The binder covered a loop-rich surface of a bacterial carbohydrate-binding domain-containing protein, where aromatic rings, leucines and prolines lay alongside several arginines. It was a 63-residue minibinder that met this surface with its first and third helices and its C-terminal tail. All structures and binding effects described here were computed, not measured.

Target sequence: MDVHAQAEERPRLSVRPADDFEVTGTGDHASWQRAEWVTLRRRQPEGHPYESRFKMLYSNTGLYFLMDGTDRKLTATMNEDFMDLWNEDVFEVFLWTDERYPAYFEYEISPLNRELPILIPNFGGQFLGWRPWHYERDRLTRKATSIIGGPKQSQAAIQGWRAEFFIPYQLLRPLQNVPPKPGTKWRANFYRMDHDEGRRTQWEWARVGNSFHEYERFGELLFQ

Starting binder: MITLEEILEILEEMVENGKDSKSIAEAAREFIEITEDEDVKEFVKDMLEYNERKERGEVEEFH

Co-folded model of the target and the binder:
Amino acid sequence: MDVHAQAEERPRLSVRPADDFEVTGTGDHASWQRAEWVTLRRRQPEGHPYESRFKMLYSNTGLYFLMDGTDRKLTATMNEDFMDLWNEDVFEVFLWTDERYPAYFEYEISPLNRELPILIPNFGGQFLGWRPWHYERDRLTRKATSIIGGPKQSQAAIQGWRAEFFIPYQLLRPLQNVPPKPGTKWRANFYRMDHDEGRRTQWEWARVGNSFHEYERFGELLFQ
Amino acid sequence: MITLEEILEILEEMVENGKDSKSIAEAAREFIEITEDEDVKEFVKDMLEYNERKERGEVEEFH
Repeated sequence: MDVHAQAEERPRLSVRPADDFEVTGTGDHASWQRAEWVTLRRRQPEGHPYESRFKMLYSNTGLYFLMDGTDRKLTATMNEDFMDLWNEDVFEVFLWTDERYPAYFEYEISPLNRELPILIPNFGGQFLGWRPWHYERDRLTRKATSIIGGPKQSQAAIQGWRAEFFIPYQLLRPLQNVPPKPGTKWRANFYRMDHDEGRRTQWEWARVGNSFHEYERFGELLFQ
Repeated sequence: MITLEEILEILEEMVENGKDSKSIAEAAREFIEITEDEDVKEFVKDMLEYNERKERGEVEEFH
């Protein structure tokens, strides 16, 4: 028993269904009117005072995400998929679909529209593997990013950026409890990292401790 | 034939009992031979490769 565990409220999100739609990077499709923005909490009290938020929907074929963050300057130099995107500006989504088993999916996307999907076996902090989770054909994501108030270029002055992306259920194989049905519950978390002036600020939906991988602390998704 | 759920349960017990990367890799080799699901097999092969690298001291810290 962990005596320092406080009764942290796990945030909960009801995820509404939608028909499949095109992702553009801006969140301009009418389907997004069915979802409410959810605010991420800044981890560092002295961190950059940017706002970070997300929306989520699901369809018969996969999951839709729209993530949005205000920002003054991009830090994004990686020009290929499957790089260590967490070292620069990034949005991250963790999906722990079946609480009985310590394996979950992690998705990262940068302002330059580079992605890193990972399937992770993590036994209470002991990782038994990780590497980019290879995908093709029916596993392919659809993803786009947009920059607000400036060019899509590292070190550019900007006002913010968005990532809009679709993760097909096939990419989550062999995780269990997929696809979700009305009434399905998953655990999940959402994060942002920003690197301005050499200083890293982080945001989270559910509060975690020393690691983004503390899946016991993740929030709850209820699929309607 | 063995399922992902059974594999993960066995691995969890091994970790709780302090088994090292060599032991984990040996178990993964066995799981690969007795699993029929190709997605499960692919996932276990990734774990095998990771633990073999870790056994050789070639694994970097994951964020």

Each variant was built on and compared with the template, meaning the best design so far.

## Variant 1: Leu8→Phe

Leu8→Phe, in the first helix, increased predicted affinity. The leucine had touched only target Tyr101, whereas the phenylalanine also reached Pro102, Ala103 and Phe123. The larger ring probably filled this hydrophobic patch better, outweighing losses elsewhere that included a hydrogen bond from binder Glu5 to target Gln176. This variant became the template.

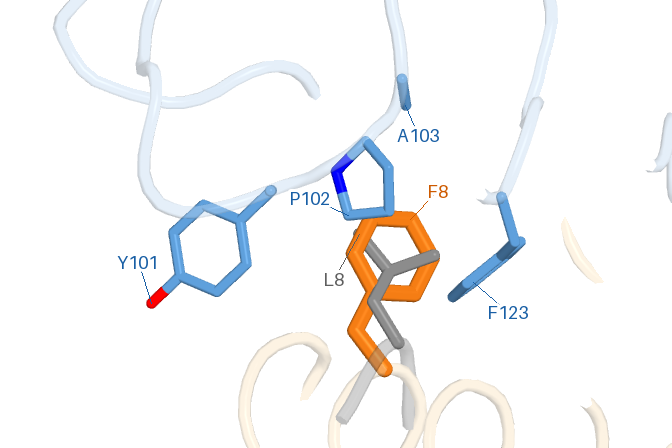
Leu8→Phe, with the old side chain in gray, the new one in orange, and target Tyr101, Pro102, Ala103 and Phe123 in blue. Throughout, dashed lines are the polar contacts of just the one model drawn; some don't hold up in repeat predictions, and the text doesn't count them.

## Variant 2: Leu4→Gly + Phe8→Tyr

With Leu4→Gly + Phe8→Tyr, predicted binding was much weaker, and the template stayed. Glycine gave up the leucine's contact with target Pro174, and tyrosine kept only Tyr101 of the phenylalanine's partners. Glycine may have loosened the helix, or the added hydroxyl may have suited the nonpolar patch poorly; the two effects were not separated.

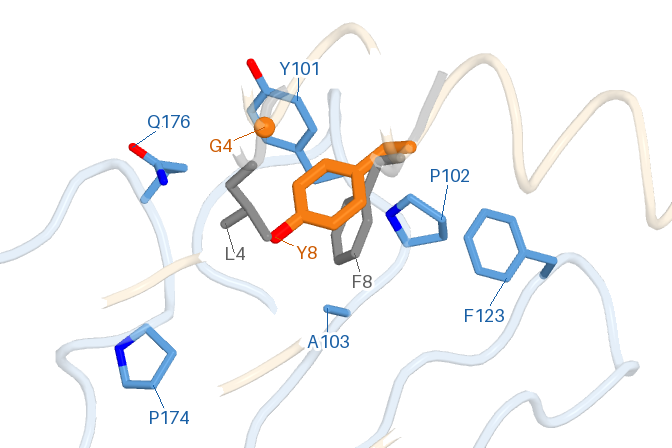
Leu4→Gly + Phe8→Tyr with target Tyr101, Pro102, Ala103, Phe123 and Pro174.

## Variant 3: Glu42→Phe + Phe62→Gly

Glu42→Phe + Phe62→Gly left computed binding about level and was not kept. In the third helix, position 42 still lay against target Trp133 but lost its salt bridge to Arg139. In the tail, Phe62 had rested on target Phe127, Trp130 and His213, while glycine only grazed the first two. Either the lost contacts mattered little or the mutations offset each other.

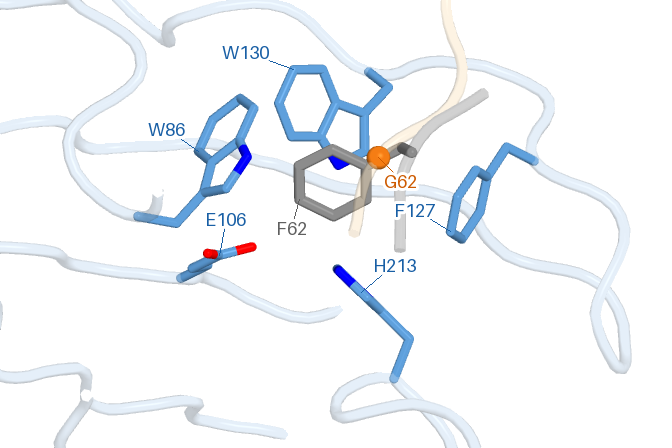
Phe62→Gly with target Phe127, Trp130 and His213.

## Variant 4: Arg53→Leu + Phe62→Pro

Arg53→Leu + Phe62→Pro was predicted to be advantageous, and both mutations entered the template. In the third helix, Arg53 had made no lasting contact, but leucine settled against target Arg131. Binder Tyr50 also gained contact with that arginine, while binder Asp46 lost its salt bridge to it.

Proline kept the tail's contacts with target Phe127, Trp130 and His213. Removing a positive charge near Arg131 could have helped, as could stiffening the tail.

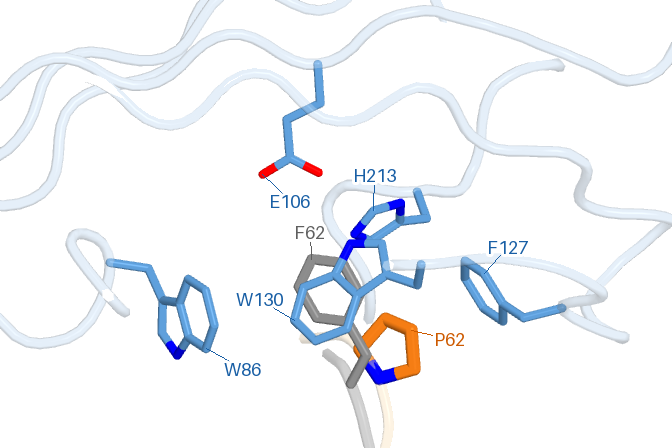
Phe62→Pro with target Phe127, Trp130 and His213.

## Variant 5: Met47→His

Computed binding went down sharply with Met47→His, which was discarded. The methionine, in the third helix, had nestled against target Pro121 and Leu128. The variant could not be placed reliably on the target, so its contacts were unknown. A rigid, polar ring was plausibly a poor substitute for a flexible chain on this nonpolar surface.

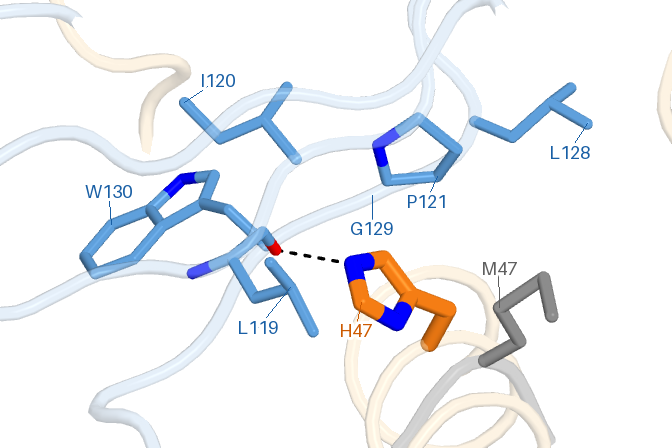
Met47→His with target Leu119, Pro121, Leu128 and Trp130.

## Variant 6: Glu61→Asp

Glu61→Asp, in the tail, made no clear difference to predicted affinity. Glutamate had brushed target Trp130, and the shorter aspartate leaned on Phe127 instead. Binder Glu60 also no longer sat near the like-charged target Asp84. Neither shift appeared to count for much, and the template was unchanged.

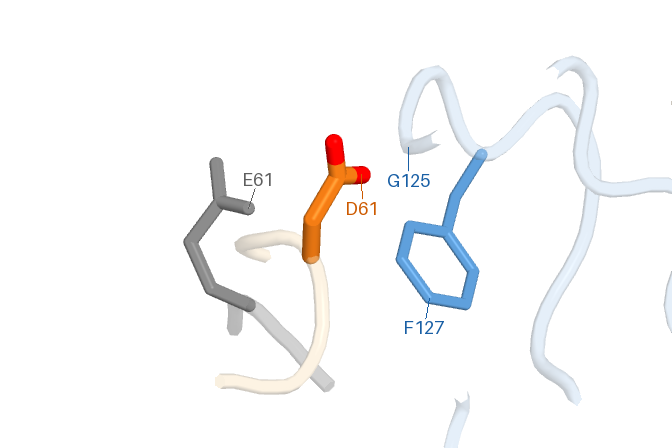
Glu61→Asp with target Gly125 and Phe127.

## Variant 7: Glu42→Lys + Asp46→Asn + Glu61→Asp + His63→Arg

Predicted binding was stronger with Glu42→Lys + Asp46→Asn + Glu61→Asp + His63→Arg, and all four were carried forward. Lys42 traded a salt bridge with target Arg139 for a nearby like charge, but it escaped the glutamate's closeness to target Glu136, lay against Trp133 and hydrogen-bonded to the His134 backbone. Asn46 kept its contact with target Trp133 and added a hydrogen bond to the Pro132 backbone.

In the tail, Asp61 again met target Phe127. Arg63 replaced the histidine's glancing contacts with a backbone hydrogen bond to target Ser211, although it approached the positive Arg200. The new hydrogen bonds may have outweighed the repulsions, but no single mutation could be credited.

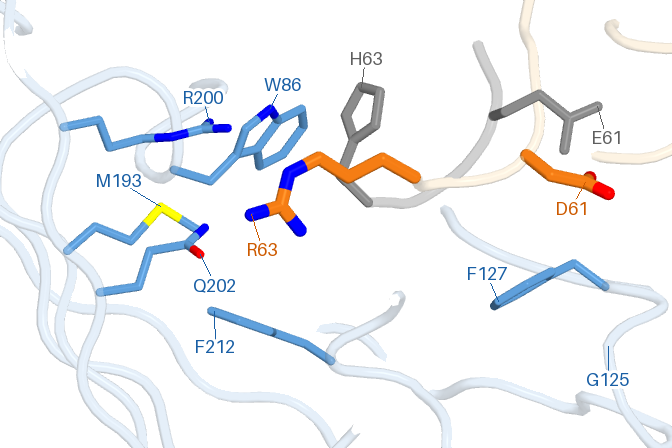
Glu61→Asp + His63→Arg with target Trp86, Phe127, Arg200 and Phe212.

## Variant 8: Ile34→Met

Ile34→Met, in the second helix, was predicted to be tolerated but was not adopted. Neither side chain made steady contact with the target, which probably explained the lack of effect.

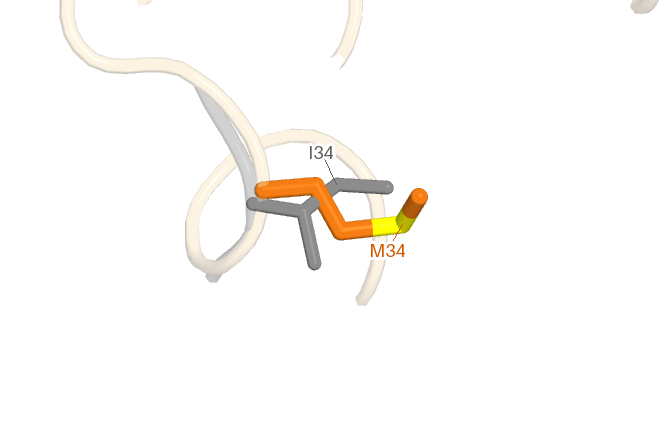
Ile34→Met, with no target residue near enough to draw.

## Variant 9: Glu12→Asp

Glu12→Asp, in the first helix, left predicted affinity much as it was. Both acids lay against target Phe123, suggesting that this contact did not need the longer chain. The template kept glutamate.

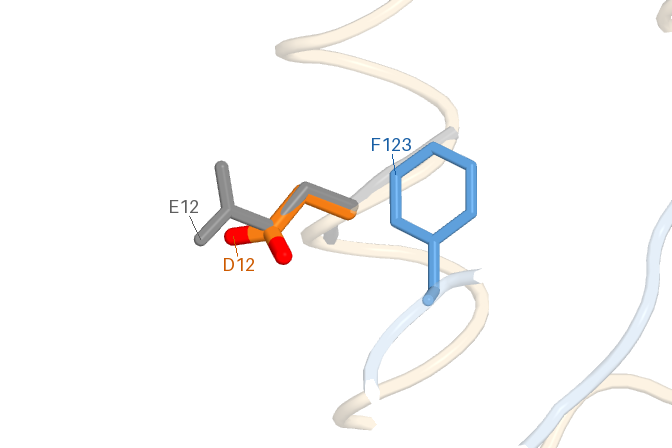
Glu12→Asp with target Phe123.

## Variant 10: Glu5→Trp + Glu12→Phe

Glu5→Trp + Glu12→Phe was expected to hurt binding and was dropped. Trp5 retained contact with target Tyr101 and added Arg100, while Phe12 stayed on target Phe123. These contacts did not explain the decline, though removing two acids from the first helix may have been costly against an arginine-bearing surface.

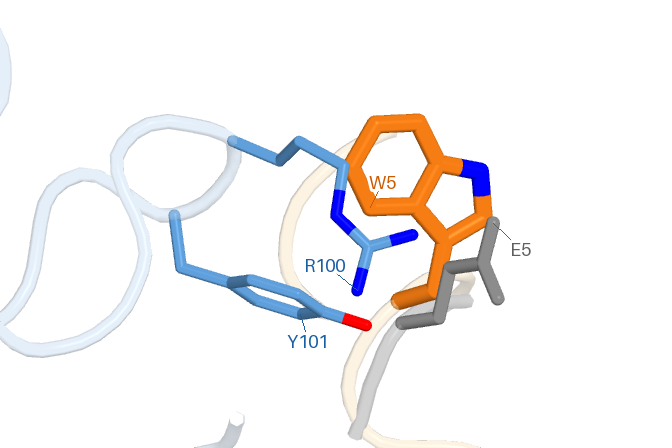
Glu5→Trp with target Arg100 and Tyr101.

## Variant 11: Leu11→Phe

After Leu11→Phe, computed binding held steady, and the template kept leucine. The ring met the same target residues, Phe123 and Leu128, while its helix neighbour Phe8 exchanged target Tyr101 for Pro121. Extra bulk here seemed to rearrange the packing without improving it.

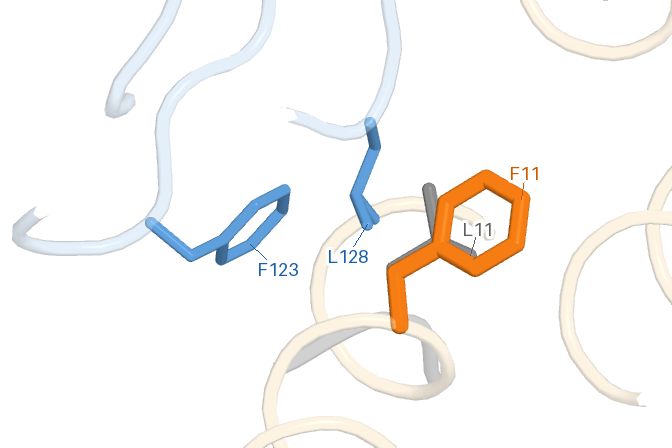
Leu11→Phe with target Phe123 and Leu128.

## Variant 12: Lys42→Tyr

Lys42→Tyr was predicted to be neutral and was not retained. Tyrosine stayed on target Trp133, added Tyr135, and hydrogen-bonded to Glu136 instead of the His134 backbone. It also removed the like charge near target Arg139. The two sets of interactions were apparently of similar value.

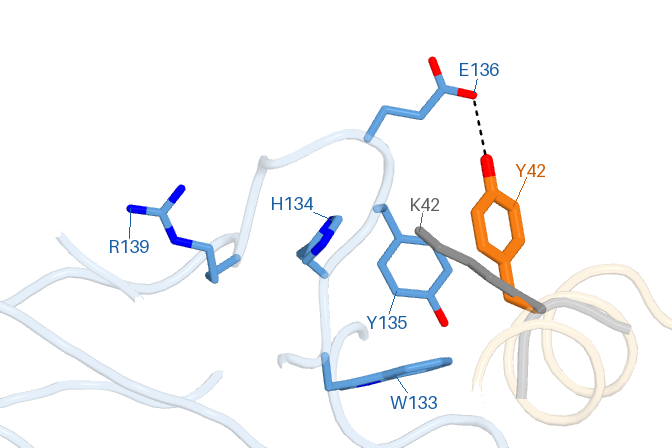
Lys42→Tyr with target Trp133, His134, Tyr135, Glu136 and Arg139.

## Variant 13: Thr35→Ala

Thr35→Ala, in a binder loop, scarcely changed predicted binding, so the template stood. Neither residue engaged the target steadily. Binder Phe43 lost contact with target Trp133 at no evident cost.

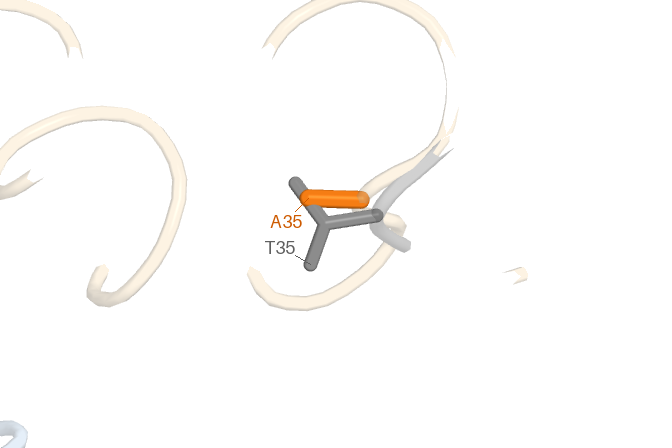
Thr35→Ala, with no target residue close enough to show.

## Variant 14: Ile24→Val

Ile24→Val, in the second helix, decreased predicted affinity and was set aside. Valine still reached target Leu128, but binder Leu11 lost target Phe123 and binder Val15 lost target Leu128. The smaller side chain may have let the first helix shift, and new hydrogen bonds from binder Lys19 and Ser21 to target Gln126 apparently did not compensate.

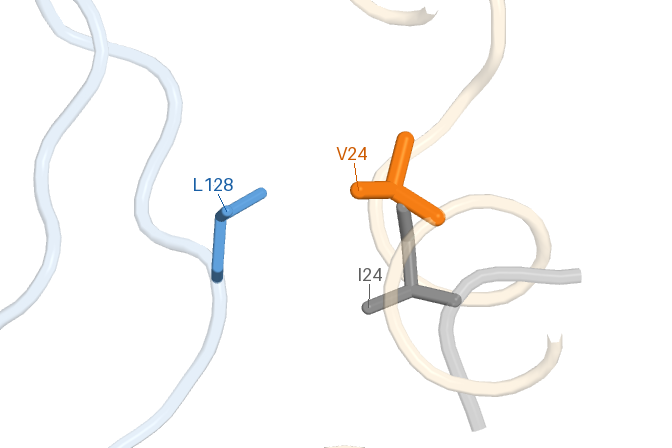
Ile24→Val with target Leu128.

## Variant 15: Thr35→Val + Phe43→Leu

Thr35→Val + Phe43→Leu was predicted to be tolerated, without displacing the template. Position 35 remained off the interface. In the third helix, Leu43 lost target Ala103 but still covered Leu119, Pro121, Trp133 and Pro174, suggesting that an aliphatic chain could do most of the ring's work.

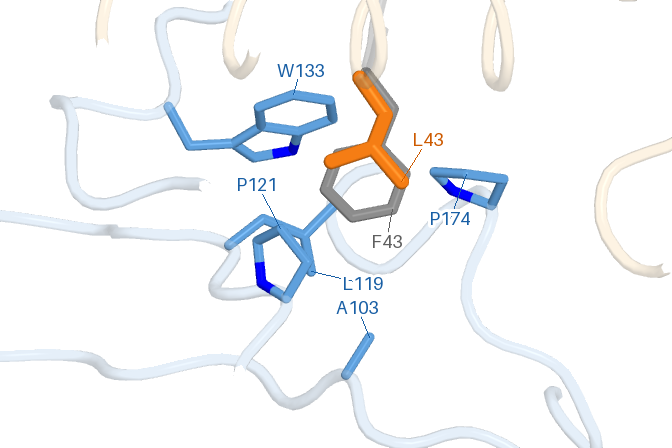
Phe43→Leu with target Ala103, Leu119, Pro121, Trp133 and Pro174.

## Variant 16: Leu4→Ala + Asp39→Ser

With Leu4→Ala + Asp39→Ser, computed binding went down, and neither mutation was kept. Alanine only skimmed target Pro174, where leucine had packed, while Ser39 preserved the aspartate's contacts with target Arg173 and Pro174. Binder Phe8 lost target Pro102 and Phe123, although binder Glu5 gained polar contacts. Poorer seating of the first helix was a plausible cause, as was losing a negative charge near Arg173.

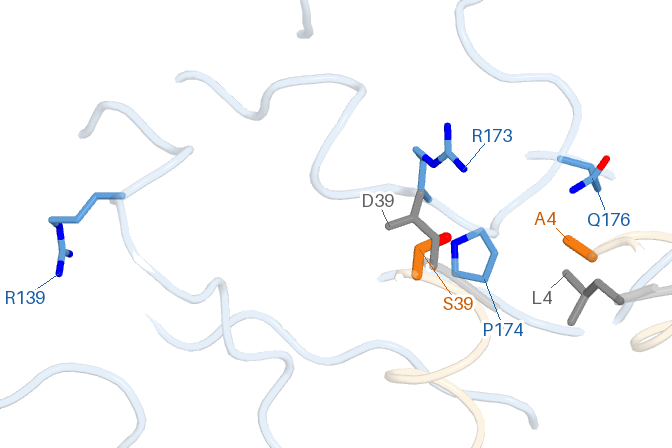
Leu4→Ala + Asp39→Ser with target Arg139, Arg173, Pro174 and Gln176.

## The final design and the target's preferences

Variant 7 was the best design overall, with far stronger predicted binding than the start and a confidently modelled interface. It carried Leu8→Phe + Glu42→Lys + Asp46→Asn + Arg53→Leu + Glu61→Asp + Phe62→Pro + His63→Arg.

Final binder: MITLEEIFEILEEMVENGKDSKSIAEAAREFIEITEDEDVKKFVKNMLEYNELKERGEVEDPR

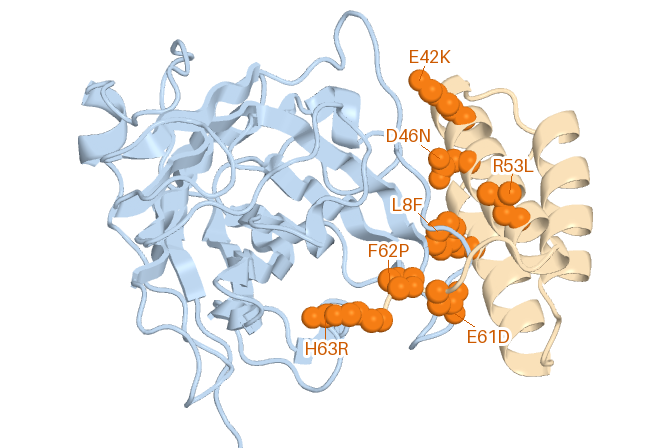
The final complex, with the target in pale blue, the binder in pale orange and side chains that differ from the start as orange spheres.

The predictions favored a hydrophobic binder face: phenylalanine at position 8 against target Tyr101 and Phe123, methionine at 47 against Pro121 and Leu128, and isoleucine at 24 beside Leu128. Binder positions 11 and 43 accepted either leucine or phenylalanine. Around this face, they favored hydrogen-bonding side chains at 42 and 46 near target Trp133, leucine at 53 against Arg131, and proline at 62 against Phe127 and Trp130, though these gains came only in combinations.

The changes to avoid, by the same predictions, were histidine at binder position 47, valine at 24, and paired aromatics in place of the acids at 5 and 12. Both variants that shortened binder Leu4 also fared worse, each alongside a second mutation, so leucine remained the safer choice against target Pro174.